The binder covers a mostly helical patch on a bacterial DUF4286 family protein, where exposed hydrophobic side chains lie among polar and charged ones.

Target: MSLYYIISCDAVPGEEENLDEFLSQRAVPFWVSQPGVRAVQVLGTILSDDSKRLIIIEVADLEDLERIQAQREHRHLRRQLLAYAGHATSQIYYTVAFVSAP

Starting nanobody, numbered sequentially: QVQLQESGGGSVQAGGSLTLSCAASGYTSGILVTGWFRQAPGKENEGVAAILISTDSKTYADSVKGRFTISRDNAKDTVYLRMNSLKPEDTAIYYCASLVSLRGGTRLRMYWGQGTQVTVSS

Structure prediction before any mutation:
């Protein structure tokens, strides 16, 4: 059963394009290249005037996530994220319910 | 649009070596990551190795560290997986996959090859 590492952030005013470029060109490639990562999504909002982003990383288990978070490159990328977003929060989630519709 | 073609699979005895190739064509300038995945019968798809194009950083599954080496030749848009000290447990279909940046970098898509069989007999 997968775990979901979810990072929530907003761009610093004026850094919106830089944040999106960073997420697509640096952050997503890093995560997707890691053994144990099953999927990576970056979500934004609609019908609102904000720059909120959710980065959702599906991992096989906690051991995989801990190994990835221990890497020097992960620390480097988190510092770069904060240059564009100012602050970010993160949490680890498990699935409470899941049903696919046809 | 990116197309990926694997080659180099085959049969080998335990302890042997094989090198897989993944040749990319089409919009190759947008490739951000190329990696290898494998699927053995009755098992889930497993990430084996990947290379980040921007940093030349390489990642490996623990099960292959020290035995497998990923490398690339940018002039030929080709990524290689050199597999040494092969074990029967390495028997699988090996797939190449690339994460590609589309339309100026905000949209990403994963492209997959069709797979190449590696069989390691004891």
């Amino acid at each position: 059963m997968s775990l979901y590492y979810i990072i929530s952030c907003d761009a610093v005013p004026g850094e919106e394009e830089n944040l999106d470029e960073f997420l697509s060109q640096r952050a997503v490639p890093f995560w997707v290249s890691q053994p144990g990562v099953r999927a990576v999504q970056v979500l934004g909002t609609i019908l609102s005037d904000d720059s909120k982003r959710l980065i959702i990383i599906e991992v096989a288990d906690l051991e995989d996530l801990e190994r990835i978070q221990a890497q020097r490159e992960h620390r480097h990328l988190r510092r770069q994220l904060l240059a564009y977003a100012g602050h970010a929060t993160s949490q680890i989630y498990y699935t409470v319910a899941f049903v696919s519709a046809p | 649009q990116v197309q990926l073609q694997e080659s180099g699979g085959g049969s080998v005895q335990a302890g042997g070596s094989l090198t897989l190739s993944c040749a990319a064509s089409g919009y190759t300038s947008g490739i951000l990551v190329t990696g290898w995945f494998r699927q053995a019968p009755g098992k889930e798809n497993e990430g084996v190795a990947a290379i980040l194009i921007s940093t030349d950083s390489k990642t490996y599954a623990d099960s292959v560290k020290g035995r497998f080496t990923i490398s690339r030749d940018n002039a030929k848009d080709t990524v290689y997986l050199r597999m040494n000290s092969l074990k029967p447990e390495d028997t699988a279909i090996y797939y190449c996959a690339s994460l590609v940046s589309l339309r100026g970098g905000t949209r990403l898509r994963m492209y997959w090859g069709q797979g190449t069989q590696v069989t390691v007999s004891s």

No lab measurement is involved: every structure and outcome here is computed.

Initially, the binder's L32, V33 and L99 surround target P29, while A50, L52 and T59 meet target S33. Binder L108 rests on target S24 and V28, and binder S101 and G105 hydrogen-bond to target Q25. From the framework, E44 pairs with target R38 and A61 touches target P35. Each mutant alters the binder and is compared with the working design, the best so far.

Q: Are L52->I, L99->E and S101->R together positive, negative or null for affinity?

A: Strongly negative, the prediction says. CDR2's L52 touched target S33, while CDR3's L99 and S101 met target P29 and Q25. The mutant has no reliable placement, possibly because glutamate puts a charge against a nonpolar proline ring.

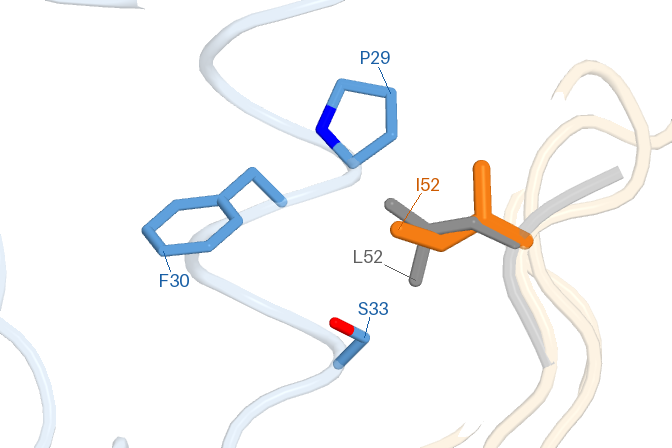
L52->I overlaid on the earlier pose near target P29, F30 and S33, with the old side chain gray, the new orange and target residues blue. These views use one predicted model apiece and draw its polar contacts as dashes; only those that persist from model to model count as bonds in the text.

Q: What happens to affinity when S54->P, L99->A and L108->R are introduced?

A: Predicted affinity falls steeply, and no dependable pose emerges. S54 in CDR2 had no steady partner, but the leucines covered target P29, S24 and V28. Shrinking one and charging the other plausibly removes hydrophobic packing.

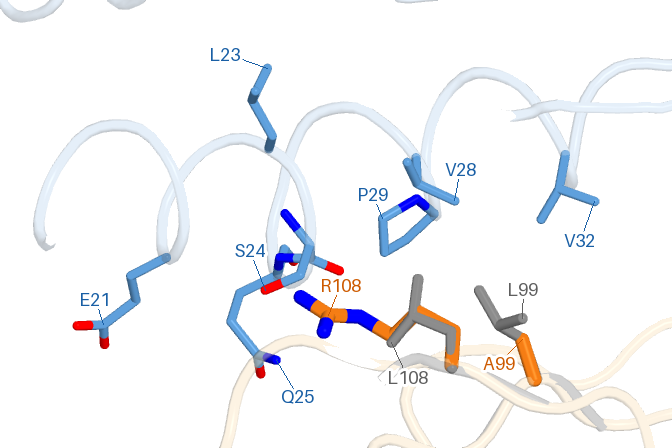
L108->R and L99->A overlaid on the earlier pose near target S24, V28 and P29.

Q: Do L52->R, L99->P and S101->E reduce the binder's hold?

A: Yes, the modelled hold is greatly reduced. The old contacts with target S33, P29 and Q25 give way to an uncertain arrangement. Proline may distort CDR3, and the new charges may be costly to bury.

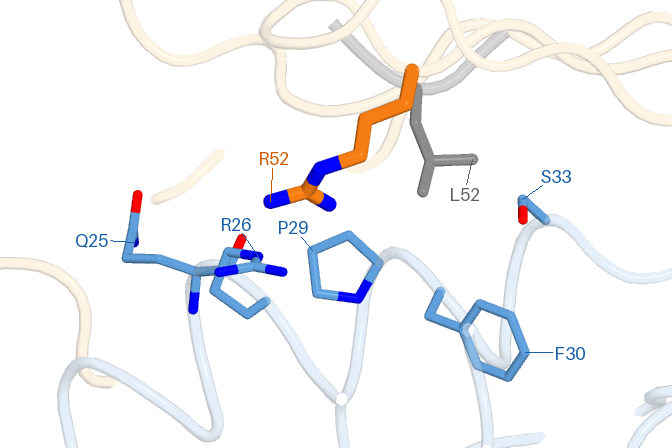
L52->R overlaid on the earlier pose near target P29, F30 and S33.

Q: Do S54->E, S101->N and L108->N render the binder less effective?

A: Yes, far less by prediction, with no trustworthy pose. Asparagine could in principle replace serine's hydrogen bond to target Q25, but seems a poor substitute for leucine against target V28.

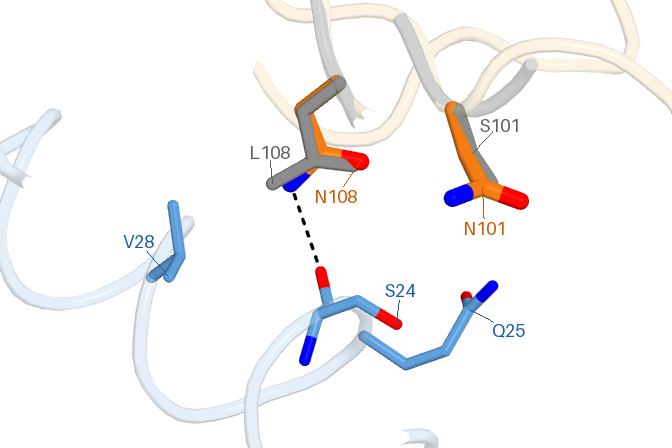
L108->N and S101->N near target S24, Q25 and V28.

Q: How do L52->R, G105->D and L108->F rate for affinity?

A: Very negative, most likely, and the binder's position is unresolved. G105 bonded to target Q25 through its backbone, which may bend less freely as aspartate. Phenylalanine stays hydrophobic but may be too bulky beside target V28.

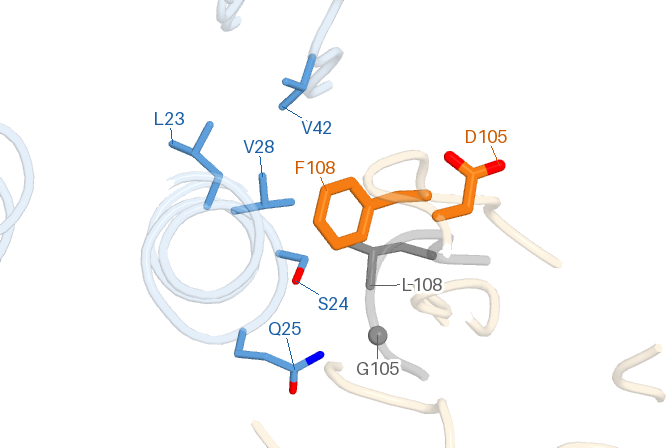
L108->F and G105->D near target S24, Q25 and V28.

Q: What happens to affinity with L52->E, L99->M and G105->L?

A: Computed affinity falls. E52 touches target P29 instead of S33, and M99 extends from target P29 to V28 and V32. L105 trades the backbone bond to target Q25 for contact with D20, L23, S24 and V42. Broader contact does not pay here, perhaps because of the lost bond or the charge beside proline.

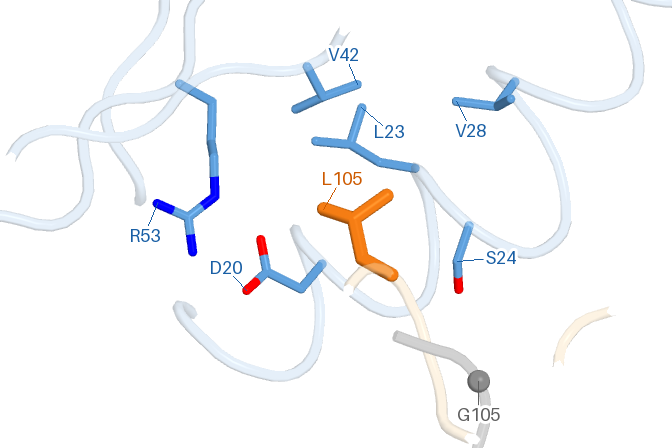
G105->L near target D20, L23, S24 and V42, with the old binder overlaid on the new pose.

Q: Do L32->I, G105->L and T106->Q weaken the hold?

A: Yes, the expected hold is much weaker, with no clear binding arrangement. CDR1's L32 lay against target P29, G105 bonded to target Q25, and T106 only grazed target S24. Isoleucine's different branching or the loss of glycine could be responsible.

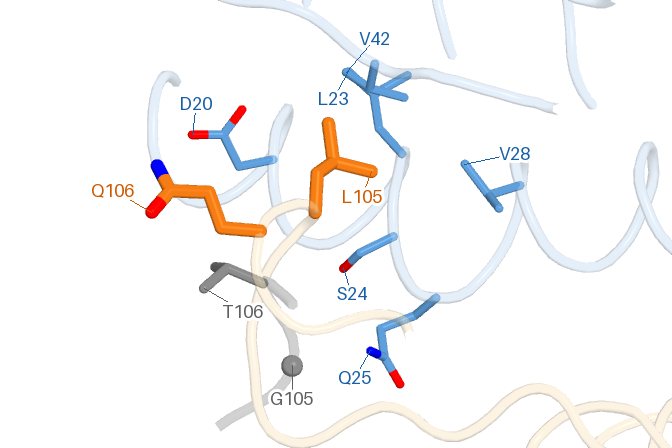
G105->L and T106->Q overlaid on the earlier pose near target D20, S24 and Q25.

Q: Do L32->T, L52->M and L108->Q make the binder less effective?

A: Yes, much less in the model, which cannot place it reliably. The leucines touched target P29, S33, S24 and V28. Threonine and glutamine probably make that face too polar.

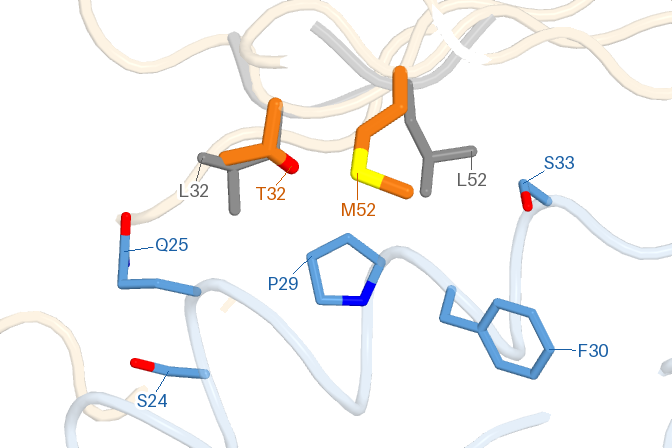
L52->M and L32->T overlaid on the earlier pose near target P29, F30 and S33.

Q: Are S54->D, S101->R and T106->H positive, negative or null?

A: Positive, most likely. R101 exchanges serine's hydrogen bond for contact along target Q25 and a salt bridge to target E21. Where threonine skimmed target S24, H106 hydrogen-bonds to E17 and S24 and lies against D20 and E21. D54, like serine, has no steady partner. Engaging this acidic stretch seems to outweigh losing the V33 contact with target S33 and the G105 bond to target Q25. All three mutations enter the working design.

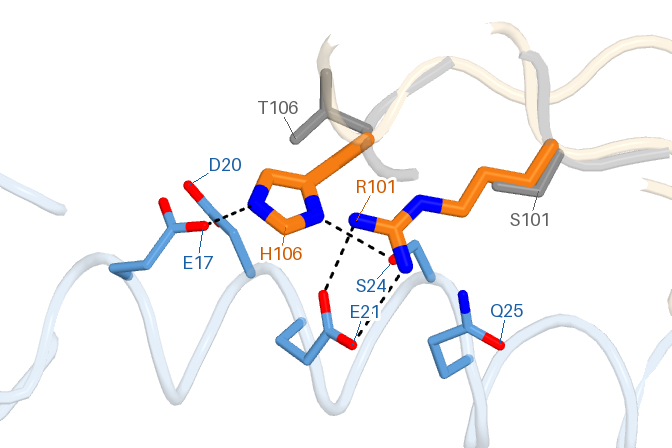
T106->H and S101->R near target E17, D20, E21, S24 and Q25.

Q: What do T59->Q, R101->Q and L108->K do to affinity?

A: Predicted affinity drops sharply, leaving no credible pose. Glutamine cannot keep R101's salt bridge to target E21 and may be too long for T59's hydrogen bond to the backbone of target S33. Lysine also brings charge toward target V28.

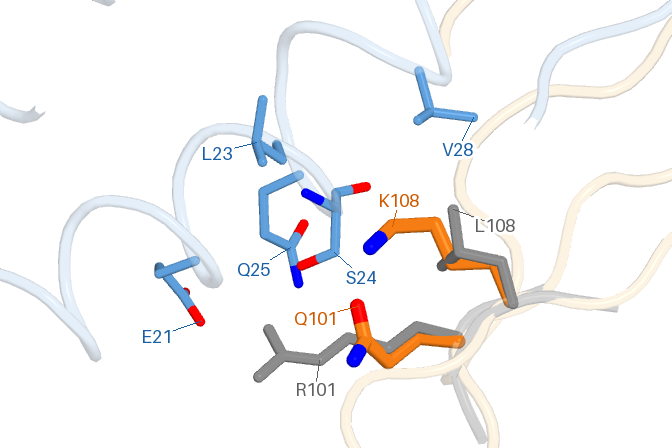
L108->K and R101->Q overlaid on the earlier pose near target E21, Q25 and V28.

Q: Do L52->D, T59->M and L108->F loosen the hold?

A: Yes, the computed hold is far looser and the placement uncertain. L52 only brushed target P29, F30 and S33, but aspartate may be unwelcome there. Methionine lacks the hydroxyl for bonding to target S33, and phenylalanine may crowd target V28.

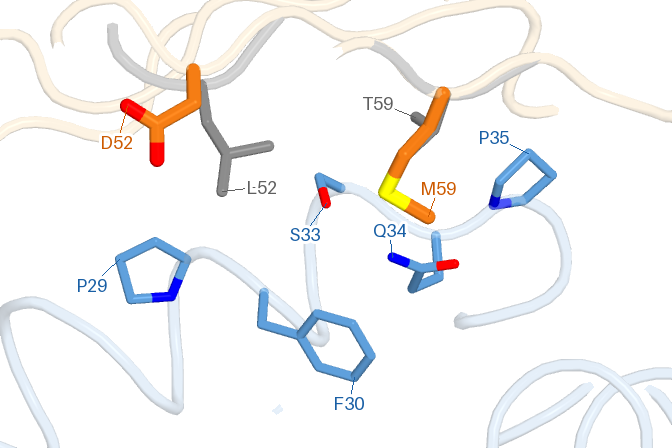
T59->M and L52->D overlaid on the earlier pose near target P29, F30 and S33.

Q: Do V33->Y, R101->A and H106->N leave the binder less effective?

A: Yes, far less, as modelled. Y33 in CDR1 meets target V32 and S33 instead of P29. A101 loses the bridge to target E21, and N106 loses the hydrogen bonds to target E17 and S24; both now make only glancing contact. T59's bond to target S33 also disappears. These losses apparently outweigh L52 settling onto target P29 and F30, and D54 pairing with target R26.

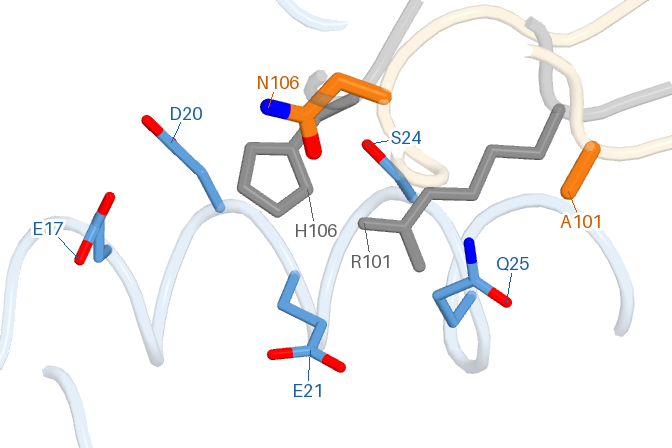
H106->N and R101->A near target E17, E21, S24 and Q25.

Q: How do I53->Y, R101->S and G104->P rate for affinity?

A: Positive, the prediction says. S101 gives up the bridge to target E21 and regains its hydrogen bond to Q25, so arginine is dispensable here. Positions 53 and 104 have no steady target contact before or after. Elsewhere, L52 settles against target F30 and D54 forms a salt bridge with target R26, although binder D62 nears the like-charged target E63. Tyrosine and proline may help by shaping their loops, but neither is tested alone. This mutant becomes the working design.

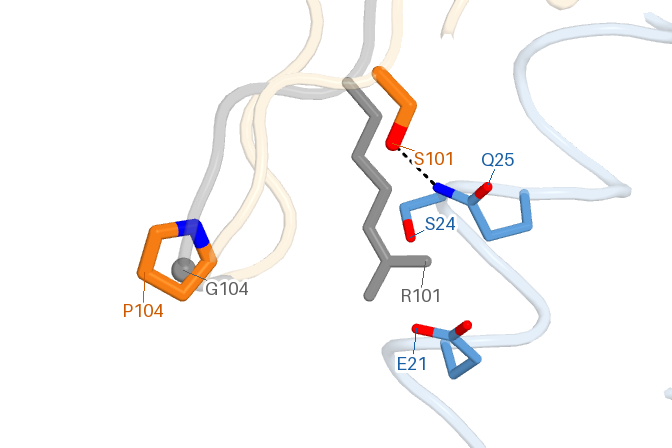
R101->S and G104->P near target E21, S24 and Q25.

Q: What happens to affinity with L52->F, L99->P and S101->Y?

A: Expected affinity plunges, and the pose is unreliable. Aromatic rings may overfill the spaces where L52 met target F30 and S33 and where S101 bonded to target Q25. Proline also shortens position 99's reach toward target P29.

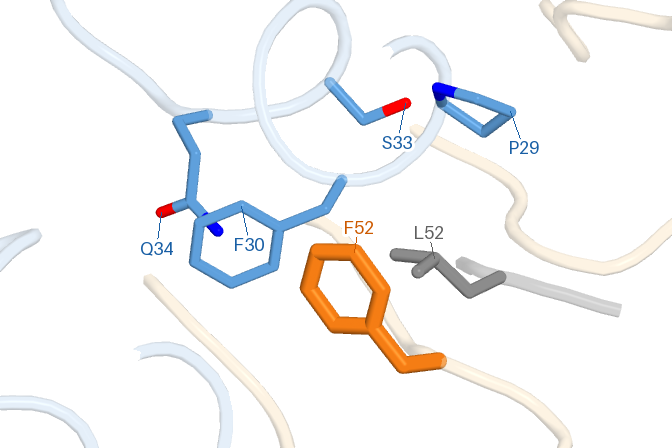
L52->F near target P29, F30 and S33.

Q: Do L32->Y, D54->K and L108->Y reduce the hold?

A: Yes, the predicted hold is severely reduced, with no settled pose. Lysine would repel target R26, which aspartate attracted, and the tyrosines may be too large where leucines met target P29 and V28.

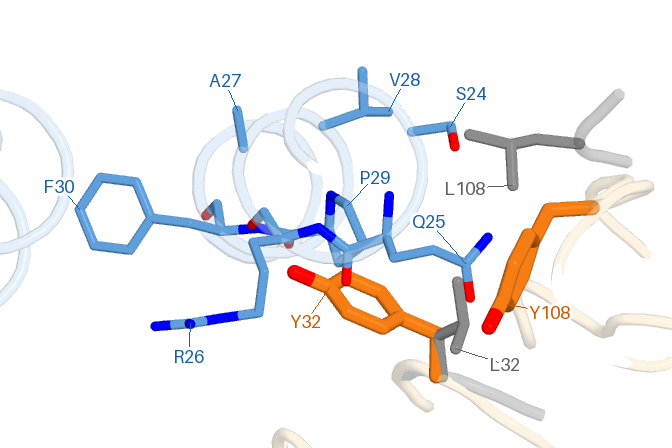
L108->Y and L32->Y overlaid on the earlier pose near target S24, V28 and P29.

Q: Do L99->I, R103->K and L108->E render the binder less effective?

A: Yes, far less by computation, and its position is unclear. CDR3's R103 paired with target E21 and hydrogen-bonded to Q25, a double role lysine may not manage. Isoleucine reshapes the contact with target P29, and glutamate suits target V28 poorly.

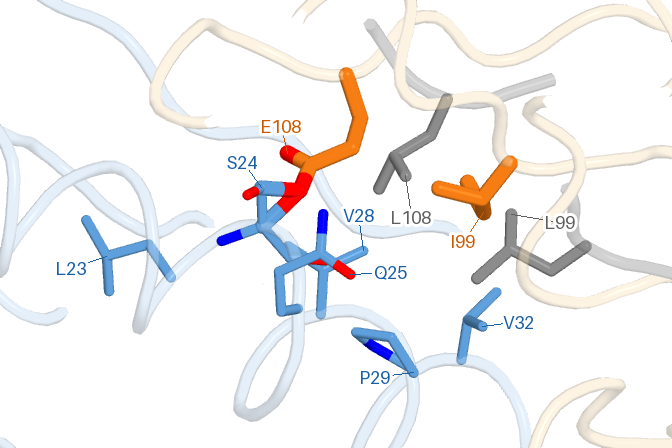
L108->E and L99->I near target S24, V28 and P29.

Q: Are D54->E, T55->Q and H106->R positive, negative or null?

A: Negative, most likely. E54 keeps the bridge to target R26, and Q55 brushes target R26 as well as E73, which threonine grazed. R106 abandons histidine's bonds to target E17 and S24 for a bridge to E21 and hydrogen bonds to Q25, while R103 loses its own bridge to E21. The new arginine seems to take over an existing job and leave histidine's undone.

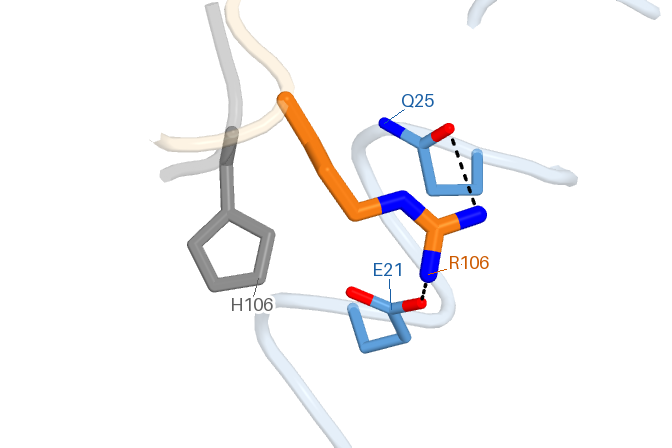
H106->R near target E21 and Q25, with the old binder overlaid on the new pose.

Q: What happens to affinity when D54->G, L99->E and S101->G are introduced?

A: Modelled affinity falls a long way, with no convincing pose. The glycines remove the side chains that bonded to target R26 and Q25, and glutamate again replaces a hydrophobic partner of target P29.

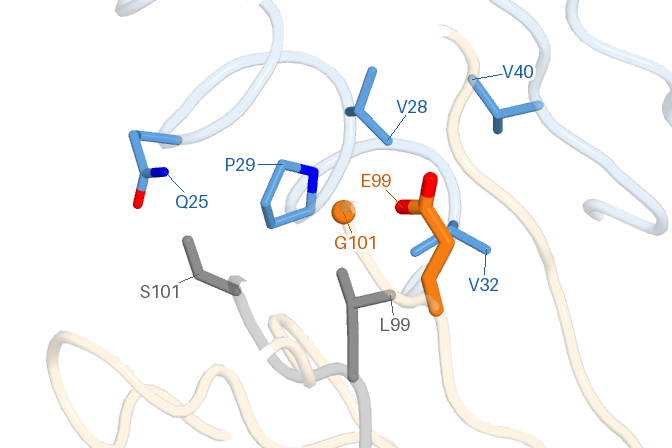
L99->E and S101->G near target Q25, V28 and P29.

The best design overall carries I53->Y, S54->D, G104->P and T106->H, with position 101 back to serine. It has a confidently modelled interface and is predicted to bind far better than the start.

Final sequence: QVQLQESGGGSVQAGGSLTLSCAASGYTSGILVTGWFRQAPGKENEGVAAILYDTDSKTYADSVKGRFTISRDNAKDTVYLRMNSLKPEDTAIYYCASLVSLRPGHRLRMYWGQGTQVTVSS

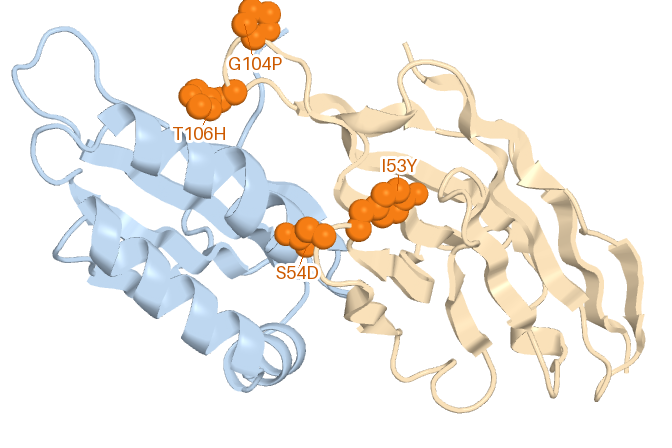
The final complex, target pale blue and binder pale orange, with side chains that differ from the start as orange spheres.

The predictions favor a core of medium-sized aliphatic side chains: binder L32, V33 and L99 around target P29, L108 on target V28 and S24, and L52 on target F30 and S33. Every mutant that replaces one of these fares worse, though always alongside other mutations, so individual blame is uncertain.

Around that core, they favor histidine at binder position 106 for target E17 and S24, arginine at 103 for target E21 and Q25, and an acid at 54 for target R26. Serine at 101 suits target Q25, although arginine can also be accommodated. Binder T59 supplies a hydrogen bond to the backbone of target S33, and framework E44 pairs with target R38. Y53, P104 and G105 are worth keeping, possibly for loop shape. The changes to avoid are charges, polar groups or bulky rings in place of the core leucines, a positive charge facing target R26, and new contacts that merely displace existing ones.